How does an antibody get a grip on a surface where small side chains, exposed backbone and charges of both signs lie side by side? That was the problem posed by a patch of strands and loops on urease subunit beta from Synechococcus sp. The structures and binding effects we will discuss were all computed, and experiments would be needed to confirm them.

The target sequence was: MAPLIPGELIPEPGELELNAGRPVTTISVANGGDRPVQVGSHFHFAEANAALQFDRDAARGQRLDIPAGTAIRFEPGDHRDVNLIPFAGHRRVIGFNGRINGPIDA

The starting antibody Fv was: VH: QVQLVQSGAEVKKPGSSVKVSCKASGYTSDYDYYSWVRQAPGQGLEWIGGIIVGADKPNYNAKFQGRVTITVDKSTTTAYMELSSLRSEDTAVYFCARHDLKRSRNQEEVWGQGTTVTVSS VL: DIQMTQSPSSLSASVGDRVTITCKASQSIGINLAWYQQKPGKAPKFLIYAASNLASGVPDRFSGSGSGTDFTLTISSLQPEDFATYFCQQRDSSPYTFGQGTKLEIK

A model of the two together, with the target as the first chain:
Amino acid sequence: MAPLIPGELIPEPGELELNAGRPVTTISVANGGDRPVQVGSHFHFAEANAALQFDRDAARGQRLDIPAGTAIRFEPGDHRDVNLIPFAGHRRVIGFNGRINGPIDA
Amino acid sequence: QVQLVQSGAEVKKPGSSVKVSCKASGYTSDYDYYSWVRQAPGQGLEWIGGIIVGADKPNYNAKFQGRVTITVDKSTTTAYMELSSLRSEDTAVYFCARHDLKRSRNQEEVWGQGTTVTVSS
Amino acid sequence: DIQMTQSPSSLSASVGDRVTITCKASQSIGINLAWYQQKPGKAPKFLIYAASNLASGVPDRFSGSGSGTDFTLTISSLQPEDFATYFCQQRDSSPYTFGQGTKLEIK
């Protein structure tokens, strides 16, 4: 995307992933399955593998608040907290451009 | 609000087993997570294990693997922890705790009152 | 196992003081730290989850901060009911280990 204003600074990649000023939602996540589940930074968290148990309504339209290109691994029987942030600029989840970071089991 | 009531104090001989109950009152669901923690006299807290209710999926501290079984009876909303092959160093207060995985904000974790287990000859 | 080291082991303070207790993990645990308060003869009370979030019903004089390996619990103006032992617990990976505790005593 080209700059619209002469001299406009393009933020460094890591700064965009911080999503400064977006509300943070903290939820608890448990993996009730027999295999690890990995969820990438830009995956729509509400649609994570069904073996993960958490408040999926609270996760709607959100992704993990972690650096781009990284992931969280949920071991079988894990119970841990994650921070979620809304997708930047858009609330339309899943299916946009077909891109989803998938689970690591199966 | 959920309250947890644990079974009463137990005195056991070495080599025996104990099964502690933790009955939940109030709203419960398949999204409950129960954990068990013990505290030896004058000591800190030690996580024993936990169970994801909806998946019936326990996870144990490897220190207790092979001696501990954690279960939930959904019909009575009661979590159980059974510890076998008891030794004197298992003397402790055993606590259960419940966390609601569906709570989206102002999370709570409710603890039972504790169950004193004494292992002596 | 992840070791959790609290500092100090004990602390004397007066009502109204600002108190800080630290907890250090032997490896990164991200945000997955909880804080508990325990009074003698009682079960632990859940205070802070995910490093910085107040649990339900916890007064706002309690706050938590940190990520990675270094975490802090702060009581901004100590009240008489705050004299207790405080524990941190990591919830990043099993076994979910506790710190050894910090006993906060009246001065």

Numbering ran sequentially along each chain, with antibody residues marked heavy or light. Each candidate was built on the best design so far, the baseline, and compared with it.

## Candidate 1: across the heavy loops

We began with heavy Tyr33Ile + Ala55Phe + Gln107Arg, one change in each heavy CDR. The tyrosine had rested on target His79, the alanine lay against target Gly32, and the glutamine hydrogen-bonded to target Ser28.

With these changes, the antibody's predicted engagement with the target was enhanced, and this became the baseline. The isoleucine still met target His79, the phenylalanine reached beyond target Gly32 to Gln53, and the arginine formed a salt bridge with target Asp81. Broader packing and charge pairing may both have helped, though no single change could take the credit.

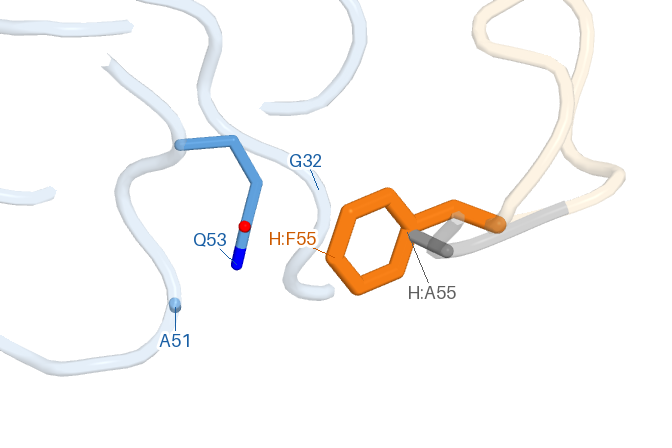
Heavy Ala55Phe is shown near target Gly32, Ala51 and Gln53, with the old side chain gray, the new one orange and the target blue. Dashes in these pictures mark polar contacts in a single prediction; the discussion ignores those that don't recur across predictions.

## Candidate 2: a histidine in CDR-H3

Next came heavy His99Gln, where the histidine only grazed target Ser28 and His79.

Of the two designs, the candidate was the slightly better predicted binder, so the change was carried forward. The glutamine merely brushed target Ser28, leaving the small gain without a clear structural explanation.

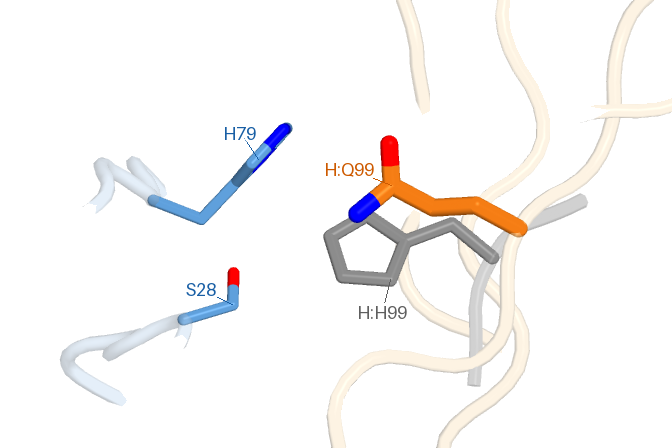
Heavy His99Gln is shown with target Ser28 and His79.

## Candidate 3: an arginine in CDR-H3

Heavy Arg105Leu replaced a charged side chain that had no lasting contact with the target.

It probably left the antibody a weaker binder in the model, and the baseline stood. The leucine found no partner either, while heavy Arg107 gained a hydrogen bond to target Ser28. These contacts did not account for a loss.

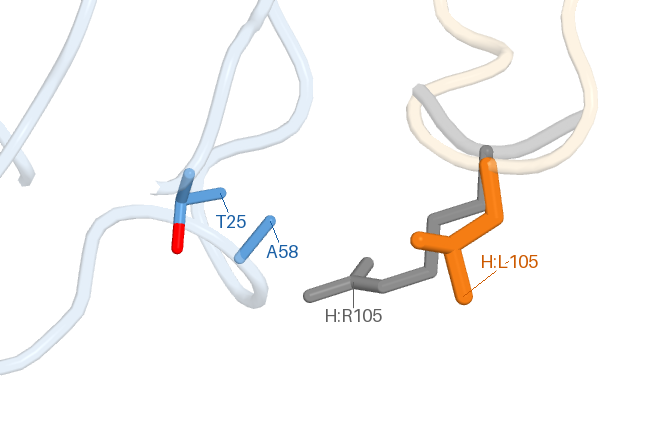
Heavy Arg105Leu is shown with target Thr25 and Ala58.

## Candidate 4: two serines and a leucine

Now consider heavy Ile33Ser + Gln99Leu + Lys102Ser. The CDR-H1 isoleucine had leaned on target His79, while in CDR-H3 the glutamine skimmed target Ser28 and the lysine lay against target Phe54.

Our calculations indicated that this set disfavored complex formation, and it was dropped. Heavy Ser33 hydrogen-bonded to target His79, which heavy Leu99 just reached, and heavy Ser102 had no stable partner. Heavy Leu101 also lost its packing along target Ser28, Val29 and Ala30. Plausibly, the new polar contacts could not repay the packing given up.

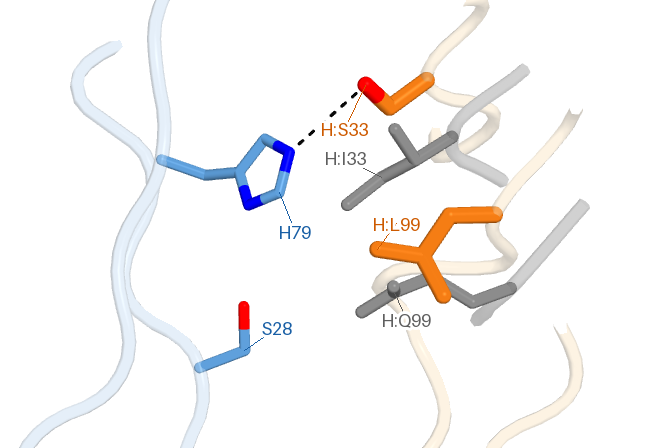
Heavy Ile33Ser + Gln99Leu is shown with target Ser28 and His79.

## Candidate 5: both third loops

This candidate combined heavy Gln99Ile + Ser104Pro with light Arg91Tyr. The serine had hydrogen-bonded to target Asp55, whereas the glutamine made only glancing contact with target Ser28, as did the arginine with target His79 and Arg80.

With these changes, predicted engagement was severely impaired, so the baseline stayed. The isoleucine grazed target His79, the proline met target Ile27, and the tyrosine lay over target Arg80 and Asp81, hydrogen-bonding to the latter. Proline lacks serine's hydroxyl and restricts the backbone, which may have hurt CDR-H3, but the other changes could also have contributed.

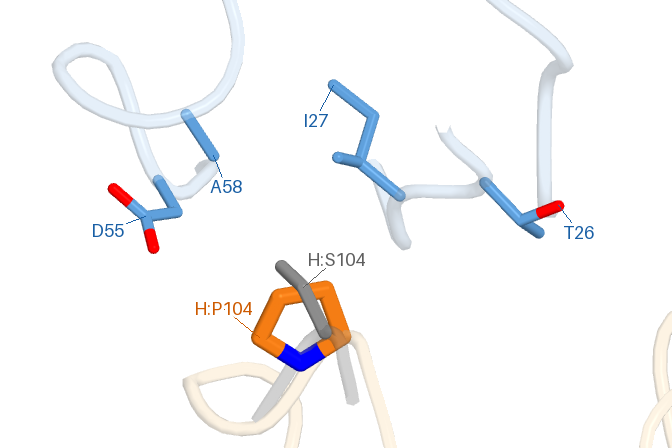
Heavy Ser104Pro is shown with target Thr26, Ile27, Asp55 and Ala58.

## Candidate 6: a hydroxyl in CDR-H1

Heavy Tyr31Phe removed the hydroxyl from a ring that sat against target Gln53.

Neither design was clearly the better predicted binder, and the tyrosine remained. Phenylalanine made the same contact, suggesting that the hydroxyl contributed little here.

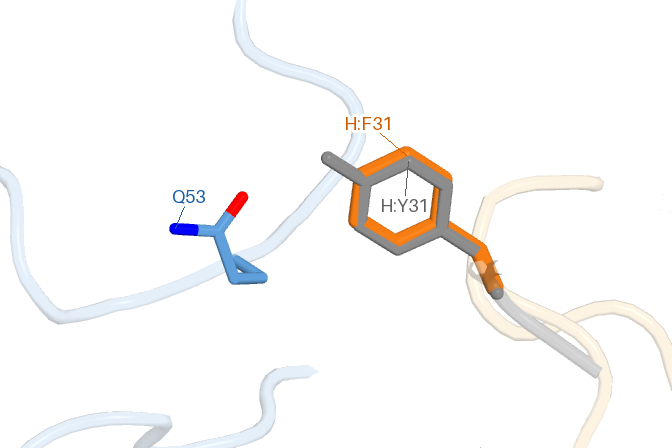
Heavy Tyr31Phe is shown beside target Gln53.

## Candidate 7: an isoleucine in CDR-L1

Light Ile31Phe put a ring where a branched side chain had lain across target Asp81, Val82 and Asn83.

This left the antibody a slightly stronger binder by prediction, and it became the baseline. The ring covered the same target residues, and elsewhere heavy Asp30 gained a backbone hydrogen bond with target Gln53. A broad, flat side chain may have fitted this stretch of strand a little better.

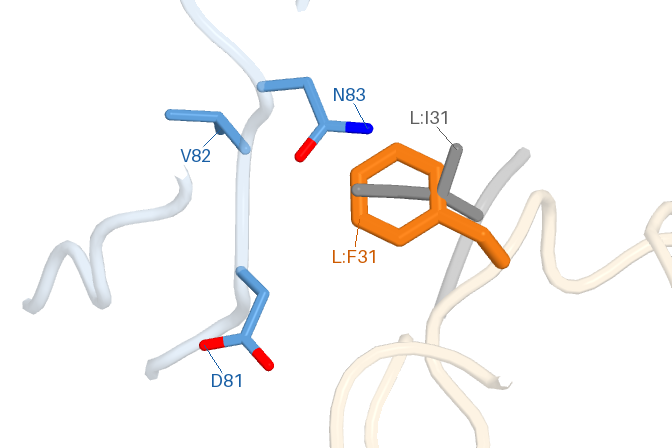
Light Ile31Phe is shown with target Asp81, Val82 and Asn83.

## Candidate 8: added charges

Then came heavy Asn106Arg in CDR-H3 with light Gly30Glu + Asn32Asp in CDR-L1. Of the old residues, only light Asn32 had consistently engaged the target, nestling against target Asp81 and hydrogen-bonding to its backbone.

Our calculations indicated that the combination strongly disfavored complex formation, and it was set aside. The antibody shifted on the target. Light Glu30 formed a salt bridge with target Arg80 and heavy Arg106 stayed unengaged, but light Asp32 scarcely reached target Asp81. Aspartate lacks the amide's hydrogen-bond donor and would face a like charge, making it a reasonable suspect, though it was not tested alone.

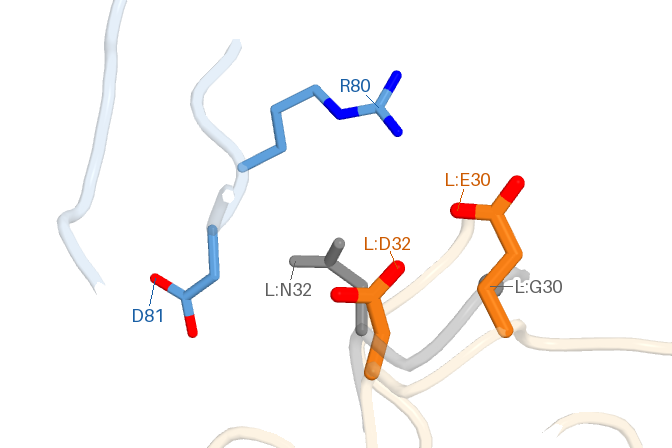
Light Gly30Glu + Asn32Asp is shown with target Arg80 and Asp81.

## Candidate 9: nonpolar replacements

Here heavy Tyr31Phe + Ile33Leu in CDR-H1 joined light Asp92Ile in CDR-L3. The heavy residues had touched target Gln53 and His79, respectively, and the aspartate had formed a salt bridge with target Arg80.

With all three in place, predicted engagement was roughly preserved, and the baseline was retained. Each new side chain packed against its predecessor's partner. The salt bridge therefore seemed dispensable in this combination, perhaps because nonpolar contact with the arginine, or adjustments elsewhere, made up for it.

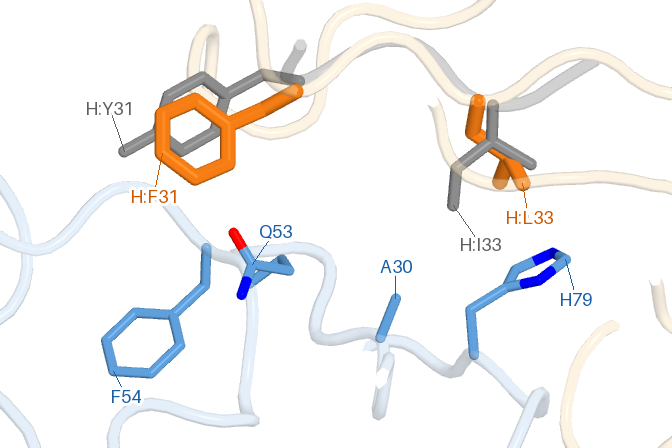
Heavy Tyr31Phe + Ile33Leu is shown with target Ala30, Gln53, Phe54 and His79.

## Candidate 10: a glutamine in CDR-H3

Heavy Gln99Leu now appeared on its own. In the current baseline, the glutamine hydrogen-bonded to target Ser28.

Between baseline and candidate, the prediction had no real preference, so glutamine stayed. Leucine only skimmed target Ser28 and His79, implying that the hydrogen bond was worth little. This also suggested that the trouble in candidate 4 involved one or both serines, although the baseline had since changed.

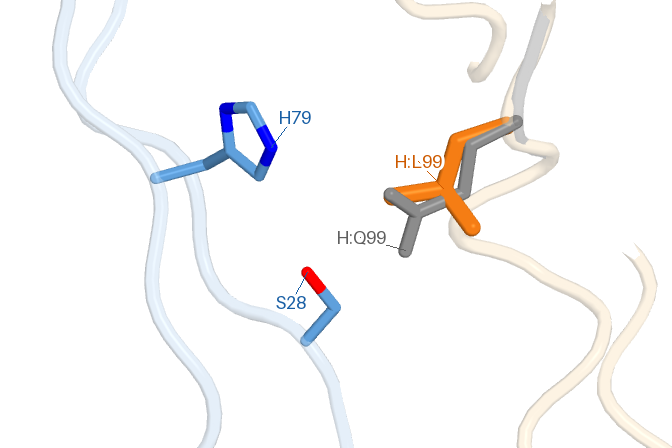
Heavy Gln99Leu is shown with target Ser28 and His79.

## Candidate 11: serine in CDR-L1

Light Asn32Ser exchanged one polar residue for another, at the spot where asparagine touched target Asp81 and bonded to its backbone.

The change left a far weaker predicted binder and was not kept. Serine made no sustained contact with the target. It was probably too short to reach the backbone, so polarity alone did not seem to be enough.

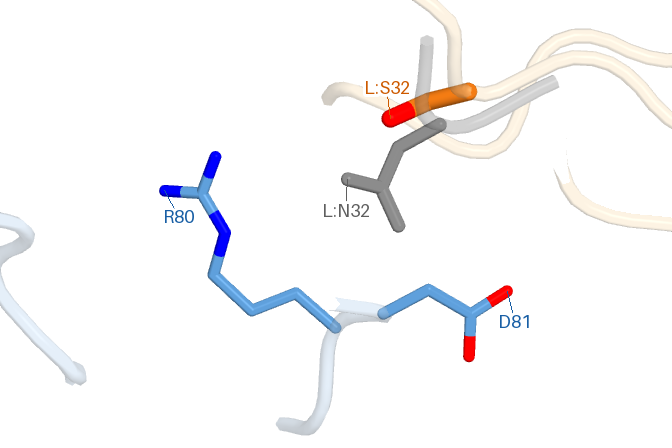
Light Asn32Ser is shown with target Arg80 and Asp81.

## Candidate 12: a tyrosine in CDR-L3

Light Tyr96Asn replaced a residue that hydrogen-bonded to target Asp78 and to the backbone of target His79, while also resting against that histidine.

Our calculations indicated that this heavily disfavored complex formation, and the baseline held. Asparagine kept none of those contacts. The tyrosine ring likely served both as a packing surface and as a rigid spacer that delivered the hydroxyl to its partners.

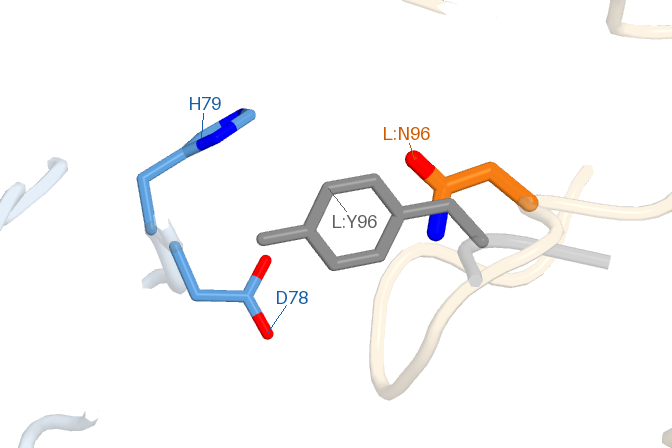
Light Tyr96Asn is shown with target Asp78 and His79.

## Candidate 13: lysine in CDR-L1

Light Asn32Lys placed a positive charge where the neutral amide had bonded to the backbone of the acidic target Asp81.

With lysine there, predicted engagement was greatly impaired, and asparagine was retained. The antibody moved, and the lysine stretched along target Asp81, Val82 and Asn83, without the backbone bond and close to the positive target Arg80. Repulsion may have added to the cost, but the common thread for aspartate, serine and lysine was the missing hydrogen bond.

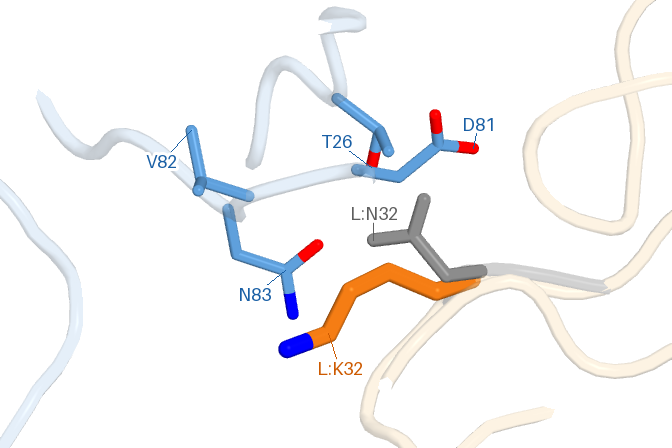
Light Asn32Lys is shown with target Thr26, Asp81, Val82 and Asn83, with the old antibody superimposed on the new pose.

## Candidate 14: CDR-H1 and CDR-L2

Heavy Ile33Thr came together with light Ala50His + Asn53Gln. The isoleucine had contacted target His79, the alanine sat against target Asp81, and the asparagine hydrogen-bonded to target Thr26.

Of the two designs, the baseline was by far the better predicted binder, and it stayed. The threonine still touched target His79, the histidine met target Thr26 and hydrogen-bonded to target Asp81 and Asn83, and the glutamine bonded to the backbone of target Gly14. However, the antibody had shifted position. Extra bulk in CDR-L2 may have pushed it out of a better fit, though the three effects could not be separated.

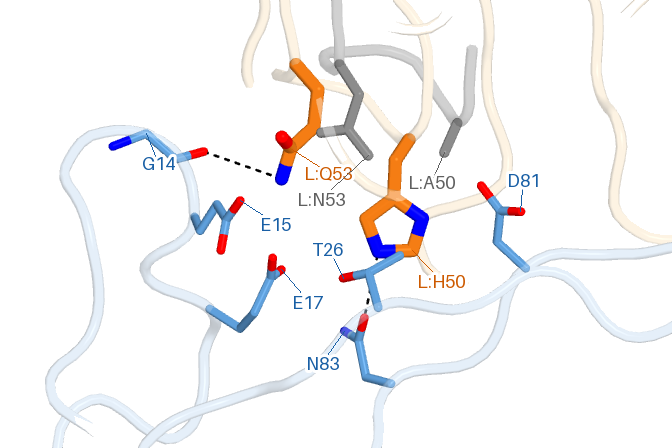
Light Ala50His + Asn53Gln is shown with target residues including Gly14, Thr26, Asp81 and Asn83.

## What the predictions favored

The best design overall was candidate 7, which carried heavy Tyr33Ile + Ala55Phe + His99Gln + Gln107Arg and light Ile31Phe. It was predicted to bind far better than the starting antibody.

Its sequence was: VH: QVQLVQSGAEVKKPGSSVKVSCKASGYTSDYDIYSWVRQAPGQGLEWIGGIIVGFDKPNYNAKFQGRVTITVDKSTTTAYMELSSLRSEDTAVYFCARQDLKRSRNREEVWGQGTTVTVSS VL: DIQMTQSPSSLSASVGDRVTITCKASQSIGFNLAWYQQKPGKAPKFLIYAASNLASGVPDRFSGSGSGTDFTLTISSLQPEDFATYFCQQRDSSPYTFGQGTKLEIK

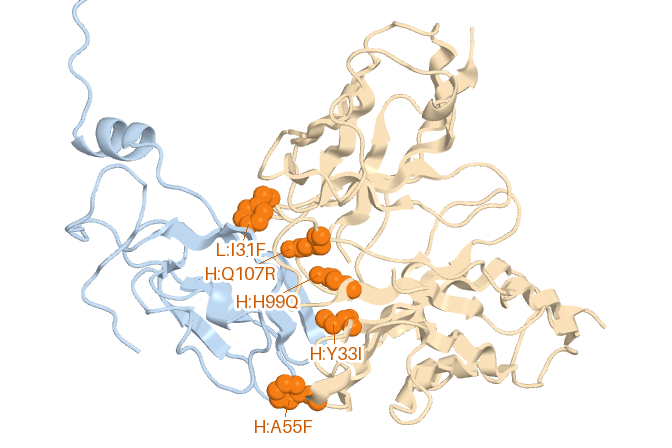
The whole final complex is shown with the target pale blue, the antibody pale orange and the side chains that differ from the start as orange spheres.

So what did this target want? The predictions most clearly favored precise recognition of the target strand from Asp78 to Asn83. That meant a neutral amide, light Asn32, for the backbone of target Asp81, and a hydroxyl-bearing ring, light Tyr96, for target Asp78 and His79. An aromatic side chain at light position 31 added a little.

On the heavy chain, they favored, as a group, an aliphatic residue at position 33 against target His79, an aromatic one at 55 spanning target Gly32 and Gln53, and arginine at 107 opposite target Asp81. There was latitude for tyrosine or phenylalanine at heavy 31, glutamine or leucine at heavy 99 and, in one combination, isoleucine at light 92.

They argued against replacing light Asn32 or shortening light Tyr96. With less certainty, because those changes came in groups, they also disfavored small polar residues at heavy 33, proline at heavy 104 and added bulk in CDR-L2. Above all, they favored keeping the hydrogen bonds to the backbone of that target strand, whose loss no new contact made up for.